Designing a minibinder against S-adenosylmethionine tRNA ribosyltransferase

A proline flanked by an aspartate and a glutamate marks a loop at the edge of our site on bacterial S-adenosylmethionine tRNA ribosyltransferase. Beside it runs a helix that mixes hydrophobic and acidic side chains. All structures and outcomes here come from computation, and none is measured in an assay.

The target sequence is MGTLEDMVIAACVLEMARERGPGKTLCPSEVARRLDPEDWEPLMPRVRLAAAKLAAERKVRVTQQGVEVDPLLVSGPFRIGVVAAE

The starting binder, 82 residues long, is MDAEKIVENLMKKYGGDVKKFQKEYYSILEQQFGVKLNDKQKKLIDELFDMFRKGIISKRFFKTAAIIIMRLIIEEDKEQKQ

Backbone model:
């Protein structure tokens, strides 16, 4: 998964997590809507995958109901946040 | 001036001429921000504009991508000089 589109999506996830700041989270749909506000739904699977990959690389933190989860092992909606204070 | 405003202005002025848009995008990075673009960065920019020219990505996605890529390149340059 090394396409330019996927790199841009991953960069957007990171940028938005940093903008939100420590102790706050965003959902994948916020990223998708930033990337394409008029046609964001088709981006959702790629956004979720980018978040999962970044979490595996320990670049973002993924949670469900406030609990850190492995996005590759869970189902349902999750939240994205920064790993550490920057 | 931030990357969002720069890209928006370029889209207004050169939205109908992708080759001129691409040329000005490079020029702003090199001349206004003083960035010495490496081969990886040049390939990234060229691929972005190629995908837009070919209609592979939407104008909205292209705009966001162009802003993000410009920010990344400027940020990388600042880190190297610090």
């Amino acid at each position: 998964m090394g396409t330019l589109e996927d790199m841009v999506i991953a960069a957007c996830v990171l940028e938005m997590a940093r903008e939100r700041g420590p102790g706050k989270t965003l959902c994948p749909s916020e990223v998708a809507r930033r990337l394409d506000p008029e046609d964001w739904e088709p981006l959702m699977p790629r956004v979720r995958l980018a978040a999962a990959k970044l979490a595996a690389e320990r670049k973002v933190r993924v949670t469900q109901q406030g609990v850190e989860v492995d996005p590759l092992l869970v189902s349902g909606p999750f939240r994205i946040g920064v790993v550490a204070a920057e | 001036m931030d990357a969002e405003k720069i890209v928006e202005n370029l889209m207004k002025k050169y939205g109908g001429d992708v080759k001129k848009f691409q040329k000005e995008y490079y020029s702003i990075l090199e001349q206004q921000f003083g960035v010495k673009l490496n081969d990886k960065q040049k390939k990234l920019i060229d691929e972005l504009f190629d995908m837009f020219r070919k209609g592979i990505i939407s104008k909205r996605f292209f705009k966001t991508a162009a802003i993000i890529i410009m920010r990344l390149i400027i940020e990388e340059d600042k880190e190297q000089k610090q």

The binder meets the target with its third and fourth helices and the loop between them. Each step is compared with the parent sequence, meaning the best design so far.

We begin with R71→H, which is predicted to impair binding greatly. In the parent, R71 on the binder's fourth helix forms a salt bridge with target E15; the variant cannot be placed reliably on the target. Histidine is shorter and mostly uncharged, so it probably cannot sustain that bridge. The parent stays.

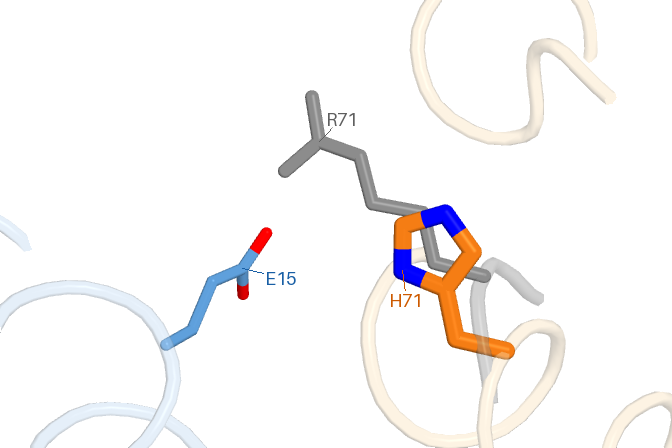
Binder R71→H near target E15, with the old side chain gray, the new one orange and target residues blue. Here and below, any dashes link polar atoms that lie close in one sampled model; the discussion ignores those that don't recur across predictions.

Next door, L72→Y is also predicted to impair binding severely. The leucine only grazes target M7 and A11, and the tyrosine holds no lasting contact. Binder I69 gains target L4, but binder T64 loses its contacts with target R34 and L35, and binder R60 stops resting against E38. These distant changes suggest that the bulky ring shifts the binder. We discard it.

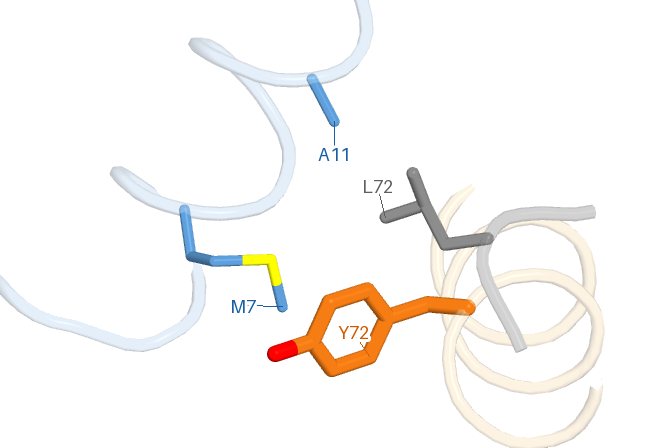
Binder L72→Y with target M7 and A11.

The next step combines L44→I, S58→N, R60→L and A65→I, and predicted binding is heavily impaired. In the parent, L44 covers target L4 and M7, S58 hydrogen-bonds to D36, R60 forms salt bridges with D36 and E38, and A65 lies against V8. The variant has no trustworthy placement. Lost polar contacts or crowding at V8 could be responsible, but we cannot separate the mutations, and none is kept.

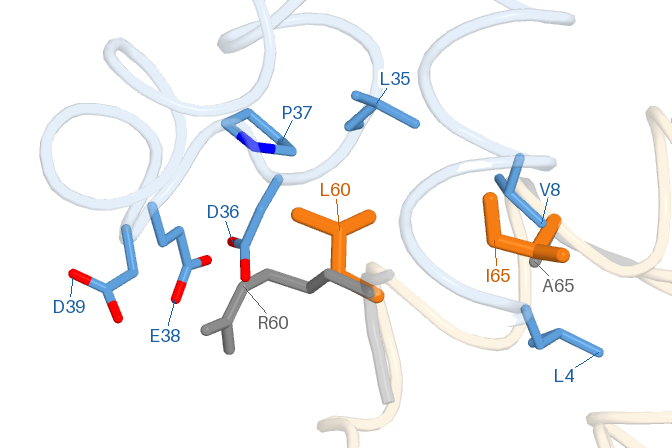
Binder R60→L and A65→I, laid onto the parent's pose, near target V8 and L35 to D39.

Together, E47→W, M51→D, R60→T and L72→F are predicted to impair binding sharply. Again the binding arrangement becomes uncertain. On the third helix, binder E47 and M51 had touched target L4, with M51 also reaching E5. Aspartate there might repel E5, and threonine lacks the charge R60 offered the acidic loop, though neither cause is isolated. The parent is unchanged.

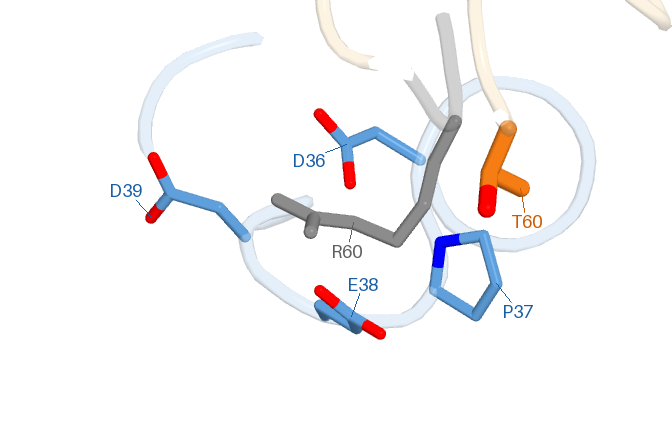
Binder R60→T beside target D36, P37, E38 and D39.

With R71→Q, the prediction is a large impairment of binding. Glutamine can donate hydrogen bonds but cannot form the salt bridge to target E15, and no dependable complex emerges. Taken with the histidine result, this suggests that arginine's charge and reach matter here. R71 stays.

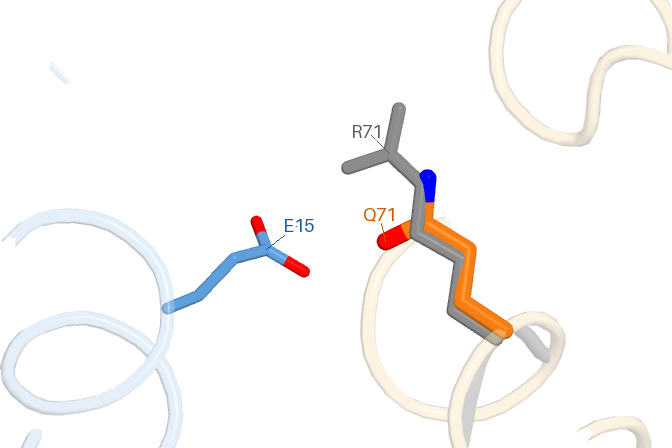
Binder R71→Q, laid onto the parent's pose, near target E15.

I56→M leaves predicted binding about the same. In the binder's connecting loop, both side chains merely brush target E5, so there is presumably little to gain or lose. We retain isoleucine.

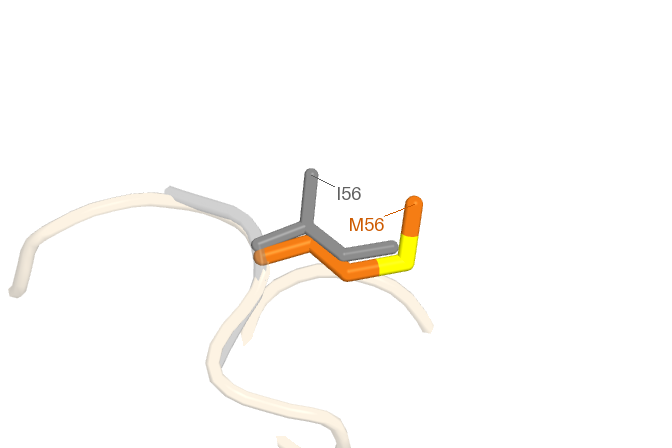
Binder I56→M, with no target residue close enough to be drawn.

One position along, I57→V is predicted to impair binding. Isoleucine rests against target E5, whereas valine, one carbon smaller, hardly reaches it. Binder F61 also loses target I9 and L43, so I57 may help seat that ring. The mutation is dropped.

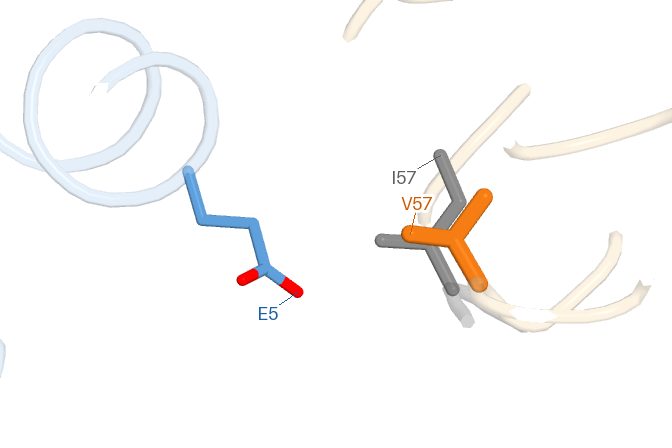
Binder I57→V next to target E5.

T64→A is predicted to improve binding. On the fourth helix, threonine touches target R34 and L35 and hydrogen-bonds to the R34 backbone. Alanine keeps only L35, and binder F61 loses I9, so the contacts do not explain the gain. One possibility is that alanine, which suits helices better than threonine, steadies this segment. The variant becomes the parent sequence.

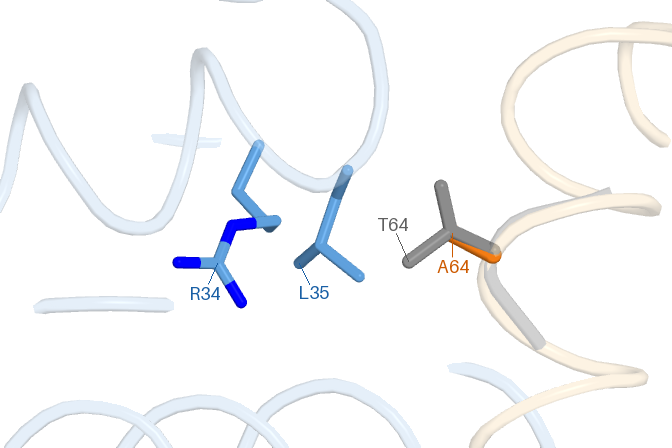
Binder T64→A with target R34 and L35.

Combining L48→N, R60→F, L72→Y and E75→D is predicted to impair binding greatly. Asparagine still touches target L4, but is more polar than the leucine it replaces. Phenylalanine lies along D36, P37 and E38 without arginine's salt bridges, and positions 72 and 75 lose their faint contacts with the target. Binder I68 gains V8, while L44, I57 and I69 lose L4, E5 and M7 respectively. L72→Y was harmful alone and may contribute here. Nothing is carried forward.

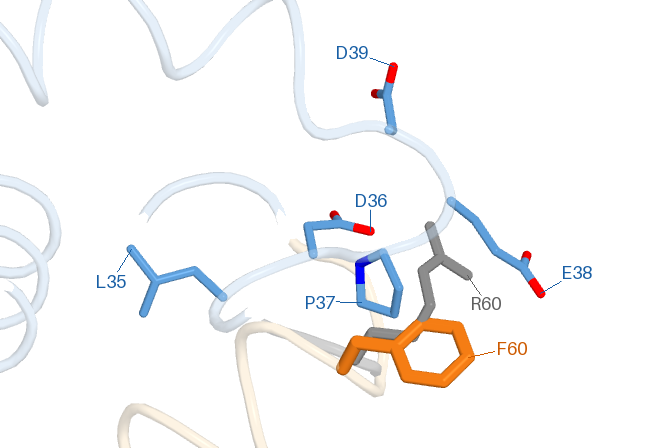
Binder R60→F beside target L35 to D39.

For F61→Y, binding is predicted to be severely impaired. The phenylalanine, early in the fourth helix, nestles among target E5, V8, L35 and L43; tyrosine retains only L35. Binder I68 picks up A11, but I57, R60 and I69 lose E5, P37 and M7 respectively. The added hydroxyl probably fits poorly in this largely hydrophobic pocket. We keep F61.

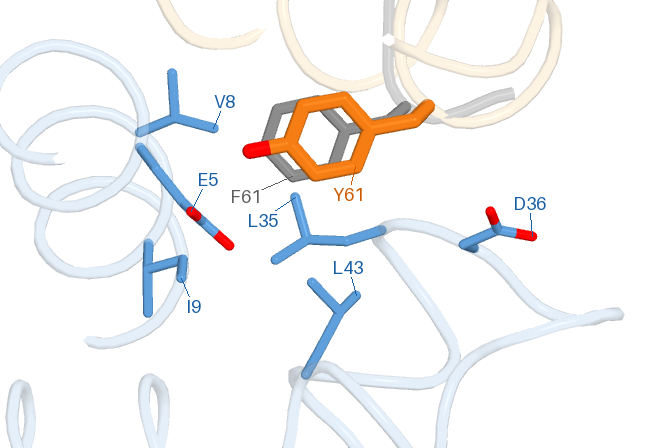
Binder F61→Y among target E5, V8, I9, L35, D36 and L43.

The set I28→A, M51→K, R60→N and Q80→A is predicted to improve binding. Lysine gives up methionine's contact with target L4 but forms a salt bridge with E5. Asparagine trades arginine's salt bridges for hydrogen bonds to D36 and E38, while staying against P37, and binder F61 regains I9. Positions 28 and 80 have no stable target contact before or after. The new polar pairings are plausible causes, but no mutation can be credited alone. All four enter the parent sequence.

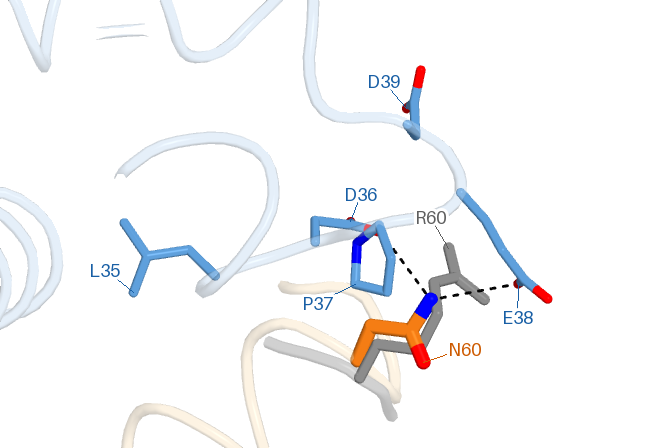
Binder R60→N beside target L35 to D39.

E47→K makes no appreciable difference to predicted binding. Both side chains lean against target L4 from the third helix, probably through their carbon stems, which would explain why reversing the charge matters little. The parent stands.

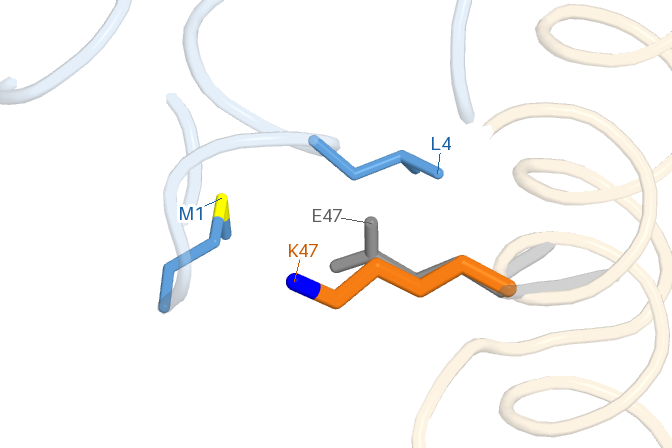
Binder E47→K near target M1 and L4.

Predicted binding also holds level with E47→D. The shorter aspartate only skims target L4, suggesting that this contact contributes little. It is not adopted.

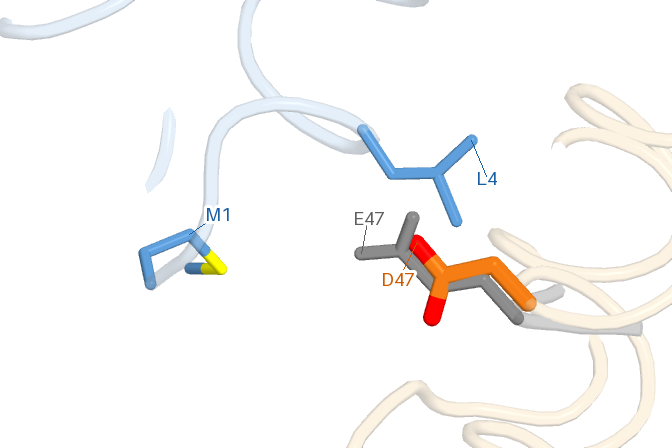
Binder E47→D near target M1 and L4.

E47→R is predicted to be roughly neutral. Arginine maintains the contact with target L4, and binder K51 now touches L4 too, without evident benefit. Glutamate remains.

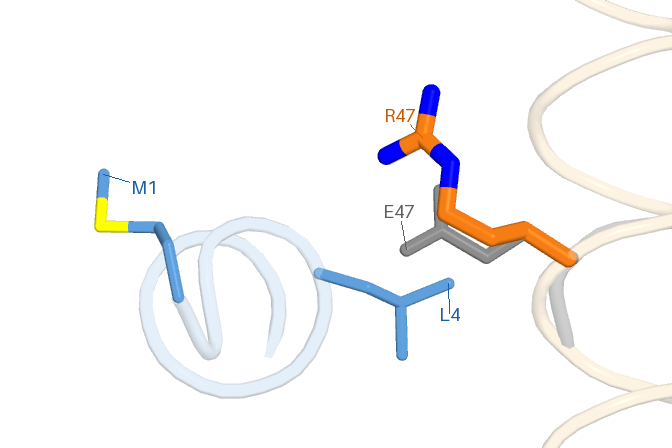
Binder E47→R near target M1 and L4.

With L44→T, predicted binding is essentially unchanged. Leucine on the third helix covers target L4 and M7, while the smaller threonine scarcely meets either. This hydrophobic contact seems less important than it looks, though we keep the parent.

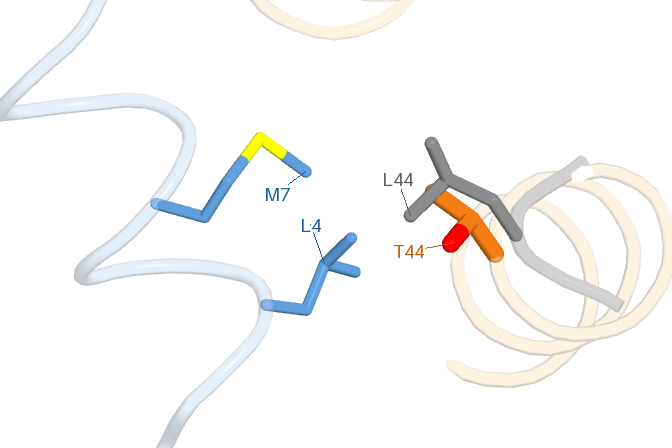
Binder L44→T with target L4 and M7.

A step joining K51→Q, I57→M, F61→Y and L72→M is predicted to impair binding heavily. Glutamine loses the salt bridge to target E5 and only grazes M1 and L4, while position 57 moves from E5 to M1. Tyrosine keeps L35 and L43 but loses E5, V8, I9 and a backbone hydrogen bond that F61 now makes with L35. Binder M72 gains M7 as I69 loses it. F61→Y is a likely contributor given its effect alone, but the others may share the cost. The set is discarded.

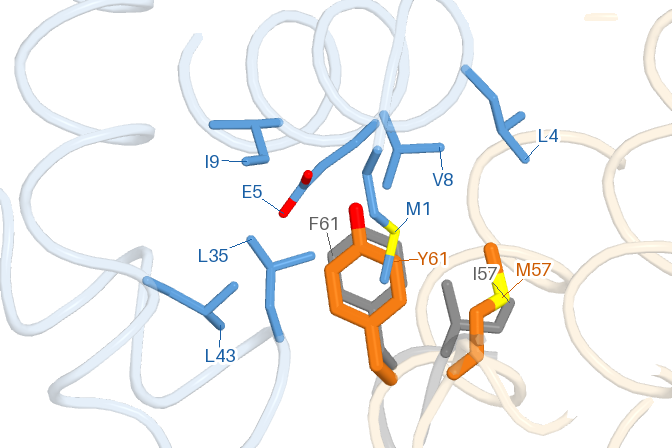
Binder F61→Y and I57→M with target M1, L4, E5, V8, I9, L35 and L43.

E47→L neither improves nor impairs predicted binding to any clear degree. Leucine touches target L4 as glutamate does, and its greater hydrophobicity apparently adds nothing. The parent is retained.

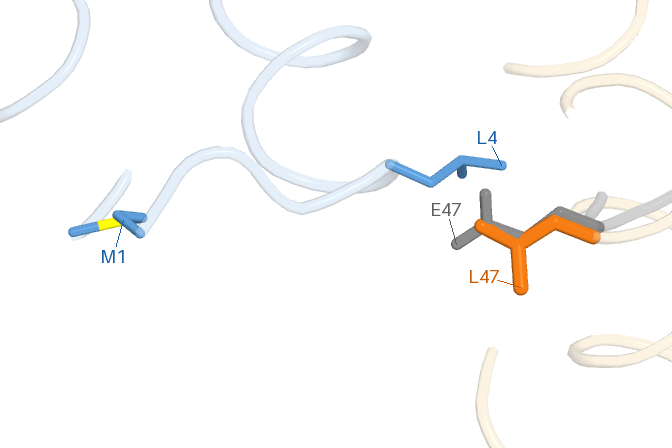
Binder E47→L near target M1 and L4.

The best design therefore carries I28→A, M51→K, R60→N, T64→A and Q80→A. It is predicted to bind far better than the starting binder, and its interface is modelled with confidence.

Its sequence is MDAEKIVENLMKKYGGDVKKFQKEYYSALEQQFGVKLNDKQKKLIDELFDKFRKGIISKNFFKAAAIIIMRLIIEEDKEAKQ

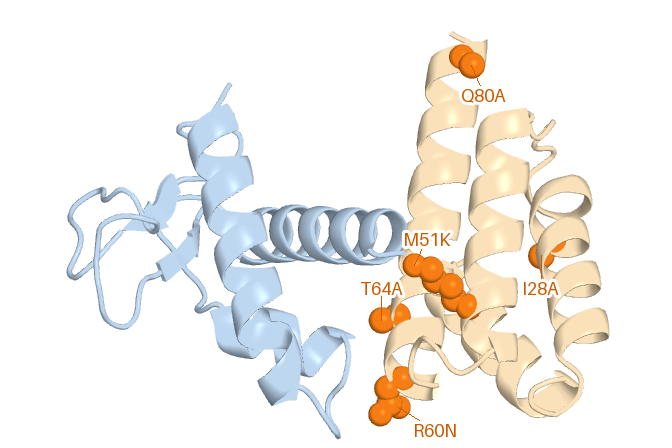
The final complex, with the target pale blue, the binder pale orange and side chains that differ from the start as orange spheres.

For this target, the predictions favor a binder with phenylalanine at 61, filling the pocket around target V8, I9, L35 and L43, and arginine at 71, paired with target E15. They prefer isoleucine to valine at binder position 57, and alanine to threonine at 64. Lysine at 51 facing target E5 and asparagine at 60 facing D36 and E38 are favored as part of a group. Binder L48, A65, I68 and I69 supply hydrophobic contact along target L4, M7, V8 and C12, and S58 hydrogen-bonds to D36, although none is tested alone. Binder position 47 accepts varied side chains, while 44 tolerates threonine and 56 methionine. The predictions argue most strongly against tyrosine at 61 or 72, and against giving up arginine's charge and reach at 71.